Client: The target is an Actinoplanes SDR family NAD(P)-dependent oxidoreductase: MRDGLGRAQTVLVLGGTSEIGAAVADALVPAGGTIILAGRDPAMLDTAAARLRPGRHVETVAYEATGTAAATVDVLTAAAAQAGDLDVVVLCVGALTGEPSIGADSTAAEHALQTNMLGPMLAVHATAQRLRRQGHGTLVVFSSVSAVRARPRLLTYGVAKSALDAYARHIGVSLRGSGARVLVVRPGHVRTRMTAGLAEPPFTTTVQAVAATVARALRRGSAVTYAPAMLRPVVAGLRLLPATIFNRVTELKAAPRRGGAPSAETITEPRNR

The starting minibinder is: MEVILIYKKDGKIKLPKFKNEAKKANIDVARRVAERYIKRQLKRESAPLKFEKIGNRVYVKIEL

Backbone model:
Amino acid sequence: MRDGLGRAQTVLVLGGTSEIGAAVADALVPAGGTIILAGRDPAMLDTAAARLRPGRHVETVAYEATGTAAATVDVLTAAAAQAGDLDVVVLCVGALTGEPSIGADSTAAEHALQTNMLGPMLAVHATAQRLRRQGHGTLVVFSSVSAVRARPRLLTYGVAKSALDAYARHIGVSLRGSGARVLVVRPGHVRTRMTAGLAEPPFTTTVQAVAATVARALRRGSAVTYAPAMLRPVVAGLRLLPATIFNRVTELKAAPRRGGAPSAETITEPRNR
Amino acid sequence: MEVILIYKKDGKIKLPKFKNEAKKANIDVARRVAERYIKRQLKRESAPLKFEKIGNRVYVKIEL
């Protein structure tokens, strides 16, 4: 159960190697509480668990979101069996893989859509079903500002996140009255291991600031939050631009400045396996 | 049907999975799978078990 300060006794992180996911768990779970990190890479899970463990019960479990809900159902069932009811489930799966070439076969596009759309959407579905049966708990879904208006250099990623964002929001509506809830988080550029060395656009933030924003949104019972909050009016303004101007502005900001990739980093990108 | 065993070891949750040709989720089959695993892989005589059926799957919590 969450306390009055937006804290949670039991948090499951789907995508447990995510620095953002770990920061959210750290911010939400008080001493004596339980964190379960579910992810692909056992060494990265062990490292994340060790950093979180002082004063808490921290467990890890192998997990990969796939084209079926089965792996997510397995992990949800096991987490609940070990730790009881899940107060917060954080979904931090997906990867920023660059824009698939239209001149190549569809393999890269299929992978990008499976990783960022189908797998995460099925994880939303399975998690919502469990929280509804519990009669309480919150699913936190990491979307992106790119979900609101896809950029030309990240079109496939933006479209995938748009679908996930819409699905999670509609699942949240269907859960009204059940005691279960969904919070959709729309971060911009976040400083992580994956974004080290990349150019930092305006409104770049940290994993700790994102976690604080999530905790605040949970206390308020929000359905959608931006991280940082100032991105809400910025993104609203960008939605109003003519396509020619929007494409021009986002191409200029995507250009590399110091040898890094031009793409903005995602919060849900899994670390090395 | 599938049987999924659940236990904790050294701060890790383990989820070994077993396929069985039974048409429907069957707790007696799941119990036998768990008991064999406990003896052969966990090197224990026995352990308390809790069961949950979801669709054509049986989850077995092994309490160590």
């Amino acid at each position: 159960m969450r306390d009055g300060l937006g804290r949670a006794q039991t948090v499951l992180v789907l995508g447990g190697t995510s620095e953002i996911g770990a920061a959210v768990a750290d911010a939400l779970v008080p001493a004596g509480g339980t964190i379960i990190l579910a992810g692909r890479d056992p060494a990265m899970l062990d490292t994340a668990a060790a950093r979180l463990r002082p004063g808490r019960h921290v467990e890890t479990v192998a997990y990969e979101a796939t084209g079926t809900a089965a792996a997510t159902v397995d992990v949800l069932t096991a987490a609940a069996a070990q730790a009881g009811d899940l107060d917060v489930v954080v979904l931090c799966v997906g990867a920023l893989t660059g824009e698939p070439s239209i001149g190549a076969d569809s393999t890269a596009a299929e992978h990008a859509l499976q990783t960022n759309m189908l797998g995460p959407m099925l994880a939303v579905h399975a998690t919502a079903q469990r929280l509804r049966r519990q009669g309480h708990g919150t699913l936190v879904v990491f979307s992106s500002v790119s979900a609101v208006r896809a950029r030309p250099r990240l079109l496939t990623y933006g479209v995938a996140k748009s679908a996930l964002d819409a699905y999670a929001r509609h699942i949240g509506v269907s859960l009204r009255g059940s005691g279960a809830r969904v919070l959709v988080v729309r971060p911009g550029h976040v400083r992580t291991r994956m974004t080290a060395g990349l150019a930092e656009p305006p409104f770049t933030t940290t994993v700790q600031a994102v976690a604080a924003t999530v905790a605040r949104a949970l206390r308020r019972g929000s359905a959608v939050t931006y991280a940082p909050a100032m991105l809400r009016p910025v993104v609203a303004g960008l939605r109003l631009l003519p396509a020619t101007i929007f494409n021009r502005v986002t191409e200029l900001k995507a250009a590399p400045r110091r040898g890094g990739a031009p793409s903005a980093e995602t919060i849900t990108e899994p670390r090395n396996r | 049907m599938e049987v999924i065993l659940i236990y904790k070891k050294d701060g890790k949750i383990k989820l070994p999975k077993f396929k069985n040709e039974a048409k429907k989720a069957n707790i007696d089959v799941a119990r036998r799978v768990a008991e064999r695993y406990i003896k052969r892989q966990l090197k224990r005589e026995s352990a308390p078990l809790k069961f949950e059926k979801i669709g054509n799957r049986v989850y077995v919590k092994i309490e160590l």

Where does it sit?

Consultant: Against the target's strand at Glu59 to Val61 and the helix face from Ala70 to Gln82, with Asp46 and Arg130 at the margins. Every structure and binding effect here is computed, with no experiment behind it.

Client: Is E52R+K61R predicted to bind more strongly?

Consultant: No, far more weakly, with no reliable pose. Originally, Glu52 pairs with target Arg130, and Lys61 hydrogen-bonds to target Ala81's backbone. Arg52 may repel Arg130, but neither edit is isolated.

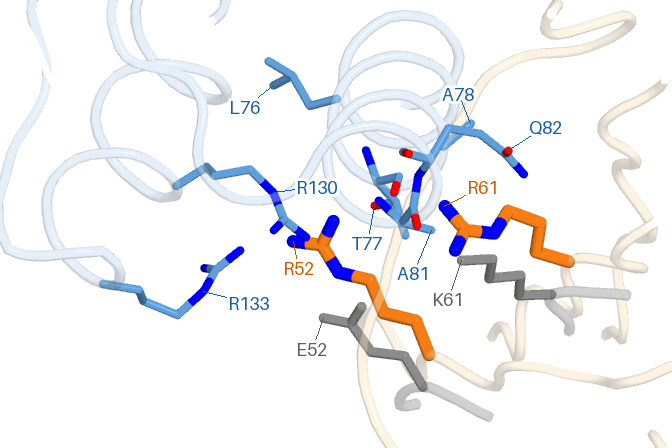
E52R+K61R near target Arg130 and Ala81, with old side chains gray, new ones orange and target residues blue. The close-ups each come from a single predicted structure, whose polar contacts are dashed; only those that persist from model to model count as bonds in the text.

Client: With K53V, would the complex be more or less stable?

Consultant: More stable, by prediction, so it becomes the working design. Neither residue keeps steady target contact; valine may simply suit the binder's strand.

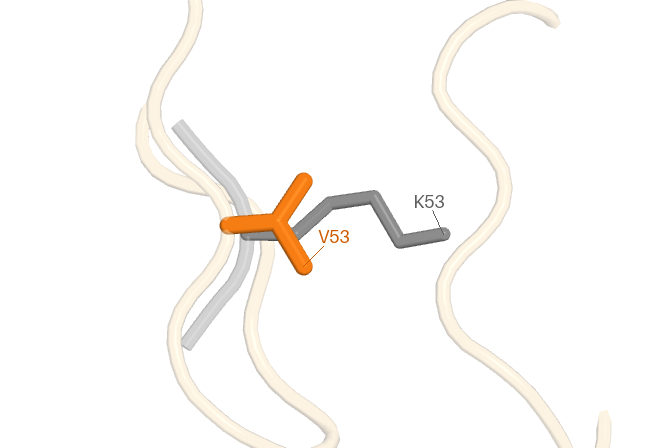
K53V, with no target residue nearby.

Client: Does I13L+V33F gain or lose affinity?

Consultant: It loses much predicted affinity. Leu13 keeps the backbone hydrogen bond to target Thr60 but trades packing on Ile36 and Glu59 for Ala78. Position 33 stays off the interface. These shifts hardly explain such a drop.

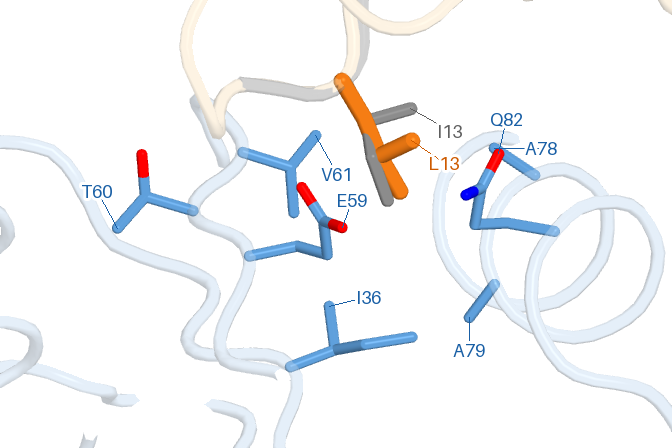
I13L among target Ile36, Val61 and Ala78.

Client: Should G11K+Y59R bind more strongly?

Consultant: No, it is modelled as far weaker, in a different pose. Gly11's backbone bond to target Thr60 disappears, as do Tyr59's hydrogen bond to target Asp74 and packing on Asp74 and Thr77. Either edit could be responsible.

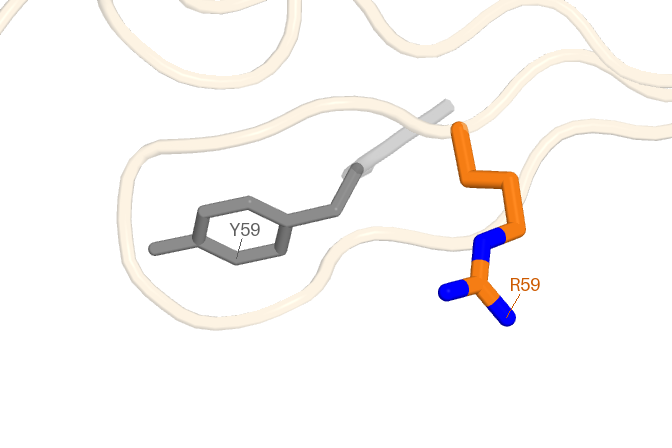
Y59R, with the old binder overlaid on the variant's pose.

Client: Would K12R+R36Q stabilize the complex?

Consultant: Yes, in the predictions, and both edits carry forward. Arg12 retains lysine's salt bridge to target Asp46, while binder position 36, in a helix, makes no steady contact either way. Arginine's broad charged tip may suit aspartate, but the credit cannot be divided.

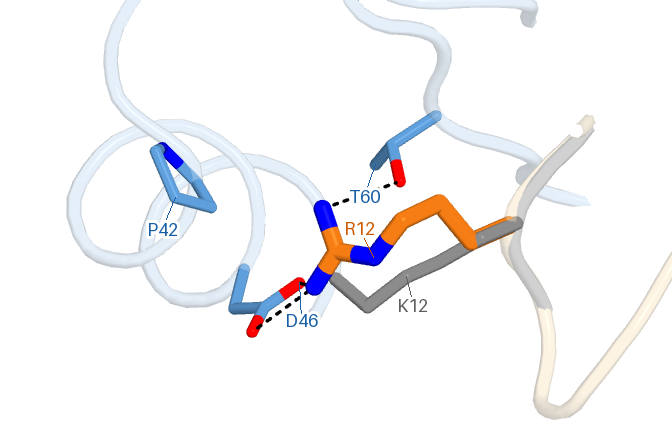
K12R near target Pro42, Asp46 and Thr60.

Client: How does I13M affect affinity?

Consultant: Predicted affinity falls. The strand residue gives up packing on target Glu59 and reaches Ala78 and Ala79. Methionine's flexibility may cost more than that reach earns.

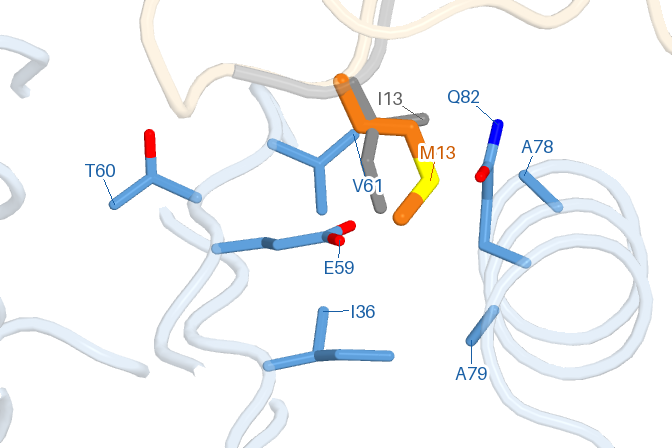
I13M among target Glu59, Ala78 and Ala79.

Client: Is K9E+V33F expected to bind more strongly?

Consultant: No, it appears comparable and is not kept. Neither position steadily touches the target, before or after.

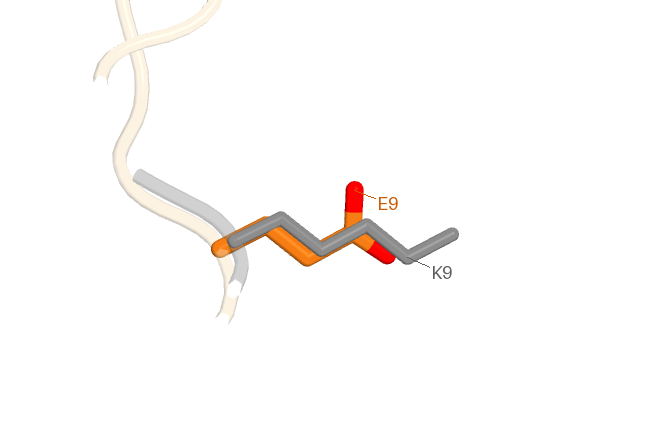
K9E, with no target residue nearby.

Client: Would I6V make the complex more or less stable?

Consultant: Less stable, as modelled. The shorter strand residue still packs on target Ala78 and Gln82 but loses Thr77. Binder Ile54 picks up that contact, apparently without compensating.

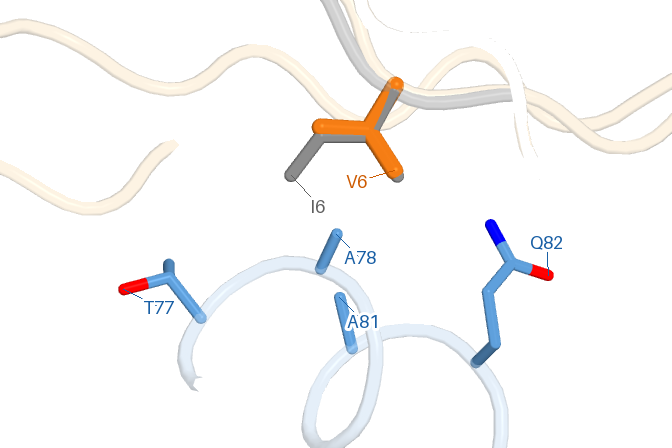
I6V facing target Thr77, Ala78 and Gln82.

Client: Does L15N gain affinity or lose it?

Consultant: It suffers a large predicted loss. From its loop, Leu15 packs on target Val61, Asp74 and Ala78, whereas asparagine only grazes Asp74. A shorter, polar side chain probably leaves that largely nonpolar patch uncovered.

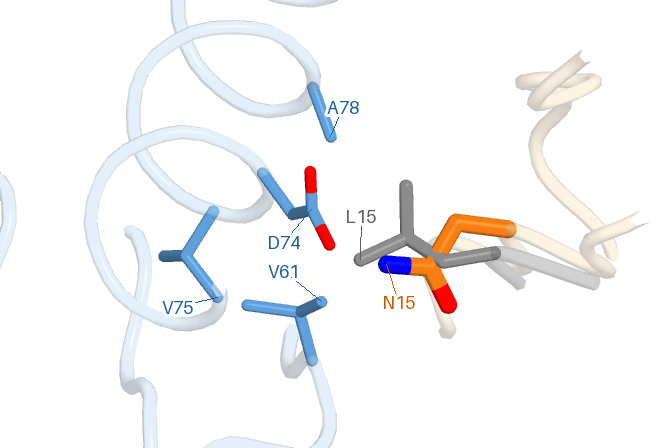
L15N near target Val61, Asp74 and Ala78.

Client: Is V33F alone predicted to strengthen binding?

Consultant: No, it looks comparable, so valine stays. Neither side chain engages the target from this helix position.

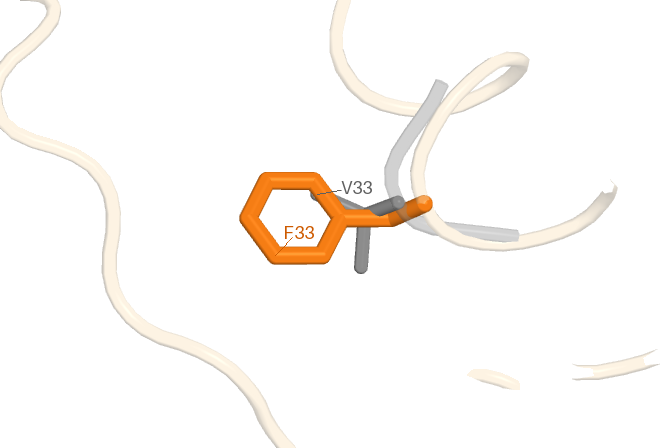
V33F, with no target residue nearby.

Client: Would I13L+K24E give a more stable complex?

Consultant: Yes, more stable in the model, and it becomes the working design. Leu13 again packs on target Val61, Ala78 and Gln82; loop position 24 makes no steady contact. Binder Lys61 loses its bond to target Ala81's backbone and packs on Gln82, while Ile6 leaves target Gln82 and Leu15 leaves target Val61.

Client: How does that square with I13L+V33F?

Consultant: The contacts don't explain it. Leu13 sits alike in both, and V33F alone appears neutral. The partner edit and background differ, so leucine itself cannot be credited.

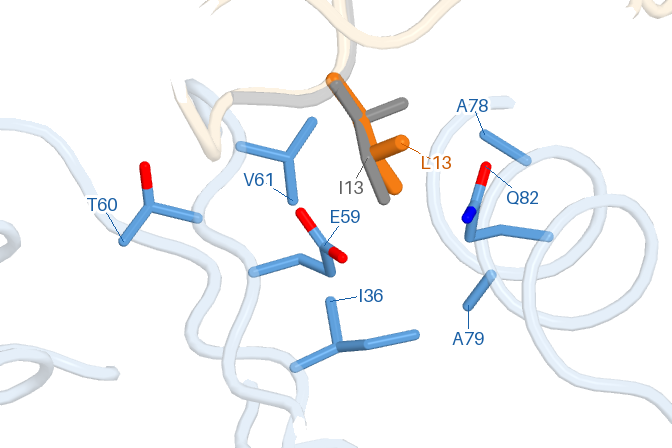
I13L among target Val61, Ala78 and Gln82.

Client: Does R12H gain or lose affinity?

Consultant: Neither; predicted affinity is conserved, and arginine stays. A hydrogen bond replaces the salt bridge to target Asp46, suggesting that a polar partner suffices.

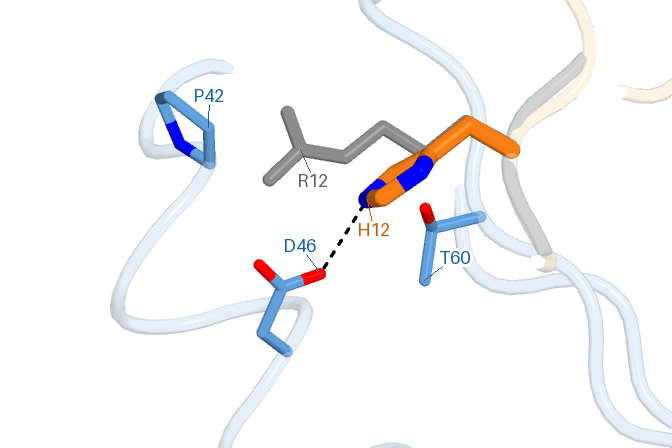
R12H near target Pro42 and Asp46.

Client: Is K8Y+L13Y expected to bind more strongly?

Consultant: No, far more weakly, and the model finds no convincing placement. Tyr8 cannot reproduce Lys8's salt bridge to target Glu59, and Tyr13 may crowd leucine's space by target Val61 and Ala78. Their effects are inseparable here.

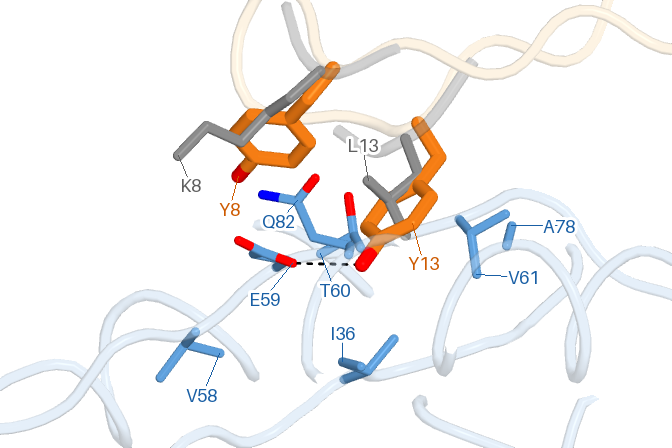
K8Y+L13Y near target Glu59, Val61 and Ala78.

Client: What would L13H+I54V do to the complex's stability?

Consultant: It is predicted to drop sharply. His13 gains a hydrogen bond to target Glu59 and packing on Ile36 but leaves Ala78. Binder position 54 only brushes the target either way. Burying a polar ring may be costly, though I54V could contribute.

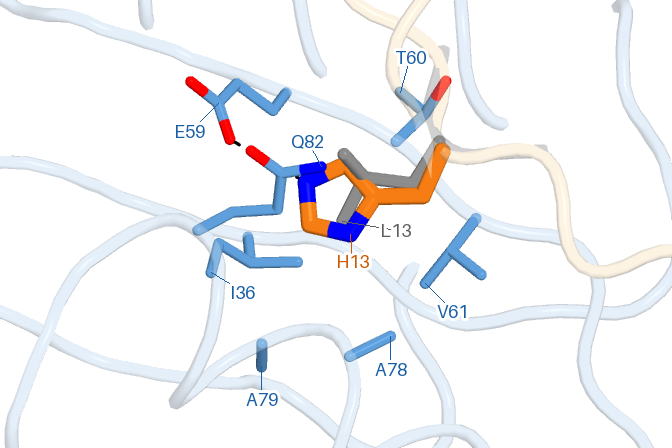
L13H among target Ile36, Glu59 and Val61.

Client: Does L13V gain affinity on the working design?

Consultant: It loses predicted affinity. Valine touches target Glu59 but no longer Ala78, and binder Lys61 stops packing on target Gln82. Valine is probably too short to fill the space between the target's strand and helix.

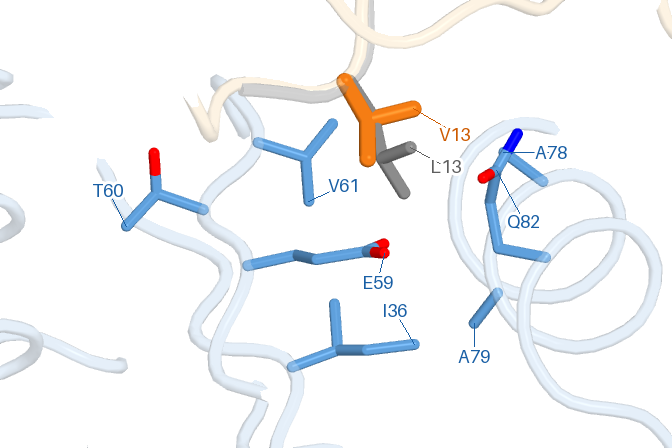
L13V among target Glu59, Val61 and Ala78.

Client: Is R12M+K61R predicted to bind more strongly?

Consultant: No, it appears weaker. Met12 loses the salt bridge to target Asp46 and only skims the surface. Arg61 still hydrogen-bonds to target Gln82 but no longer packs on it. Either loss could matter.

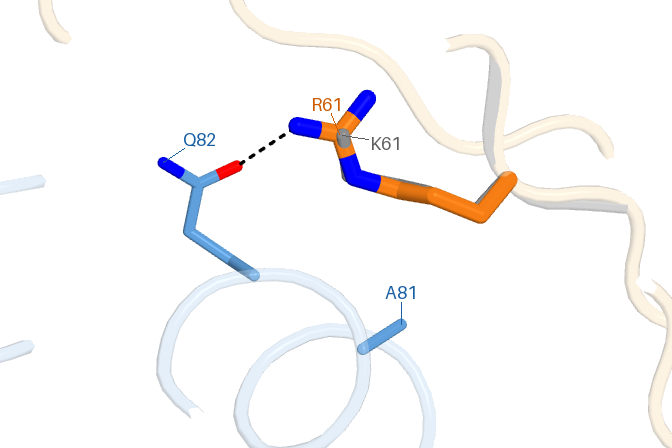
K61R beside target Ala81 and Gln82.

Client: Which design comes out best?

Consultant: The one carrying K12R+I13L+K24E+R36Q+K53V, predicted to bind far better than the start, with a confidently modelled interface: MEVILIYKKDGRLKLPKFKNEAKEANIDVARRVAEQYIKRQLKRESAPLKFEVIGNRVYVKIEL

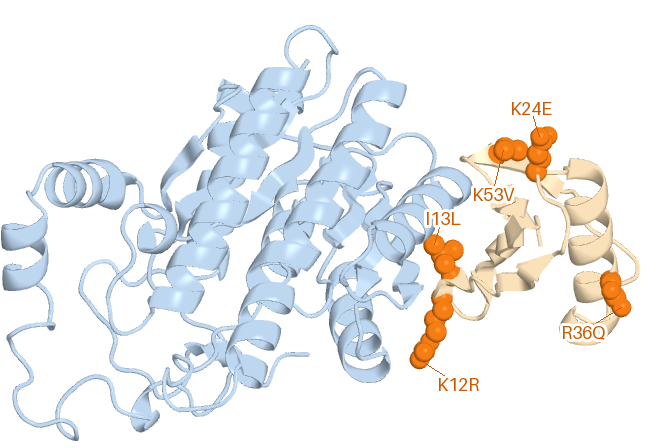
The final complex, with the target pale blue, the binder pale orange and changed side chains as orange spheres.

Client: So what does this target want?

Consultant: The predictions favor a nonpolar center against the target's Val61, Thr77, Ala78 and Gln82, supplied by binder Ile6, Leu13 and Leu15. Position 13 does best with leucine or isoleucine, depending on context, and its backbone joins Gly11's in hydrogen-bonding to target Thr60.

Around that center, the favored design places Lys8 against target Glu59, a polar donor at position 12 against target Asp46, and Lys17, Arg57 and Tyr59 around target Asp74. Binder Glu52 meets target Arg130, and Lys61 meets target Ala81 and Gln82. Apart from position 12, these rim residues are either unedited or edited only in pairs, so their individual worth is uncertain.

The models disfavor shortening position 6 or 13, methionine at 13 and asparagine at 15. Rings at 13 and edits that remove the rim's polar pairings also look risky, though that evidence comes from combined edits.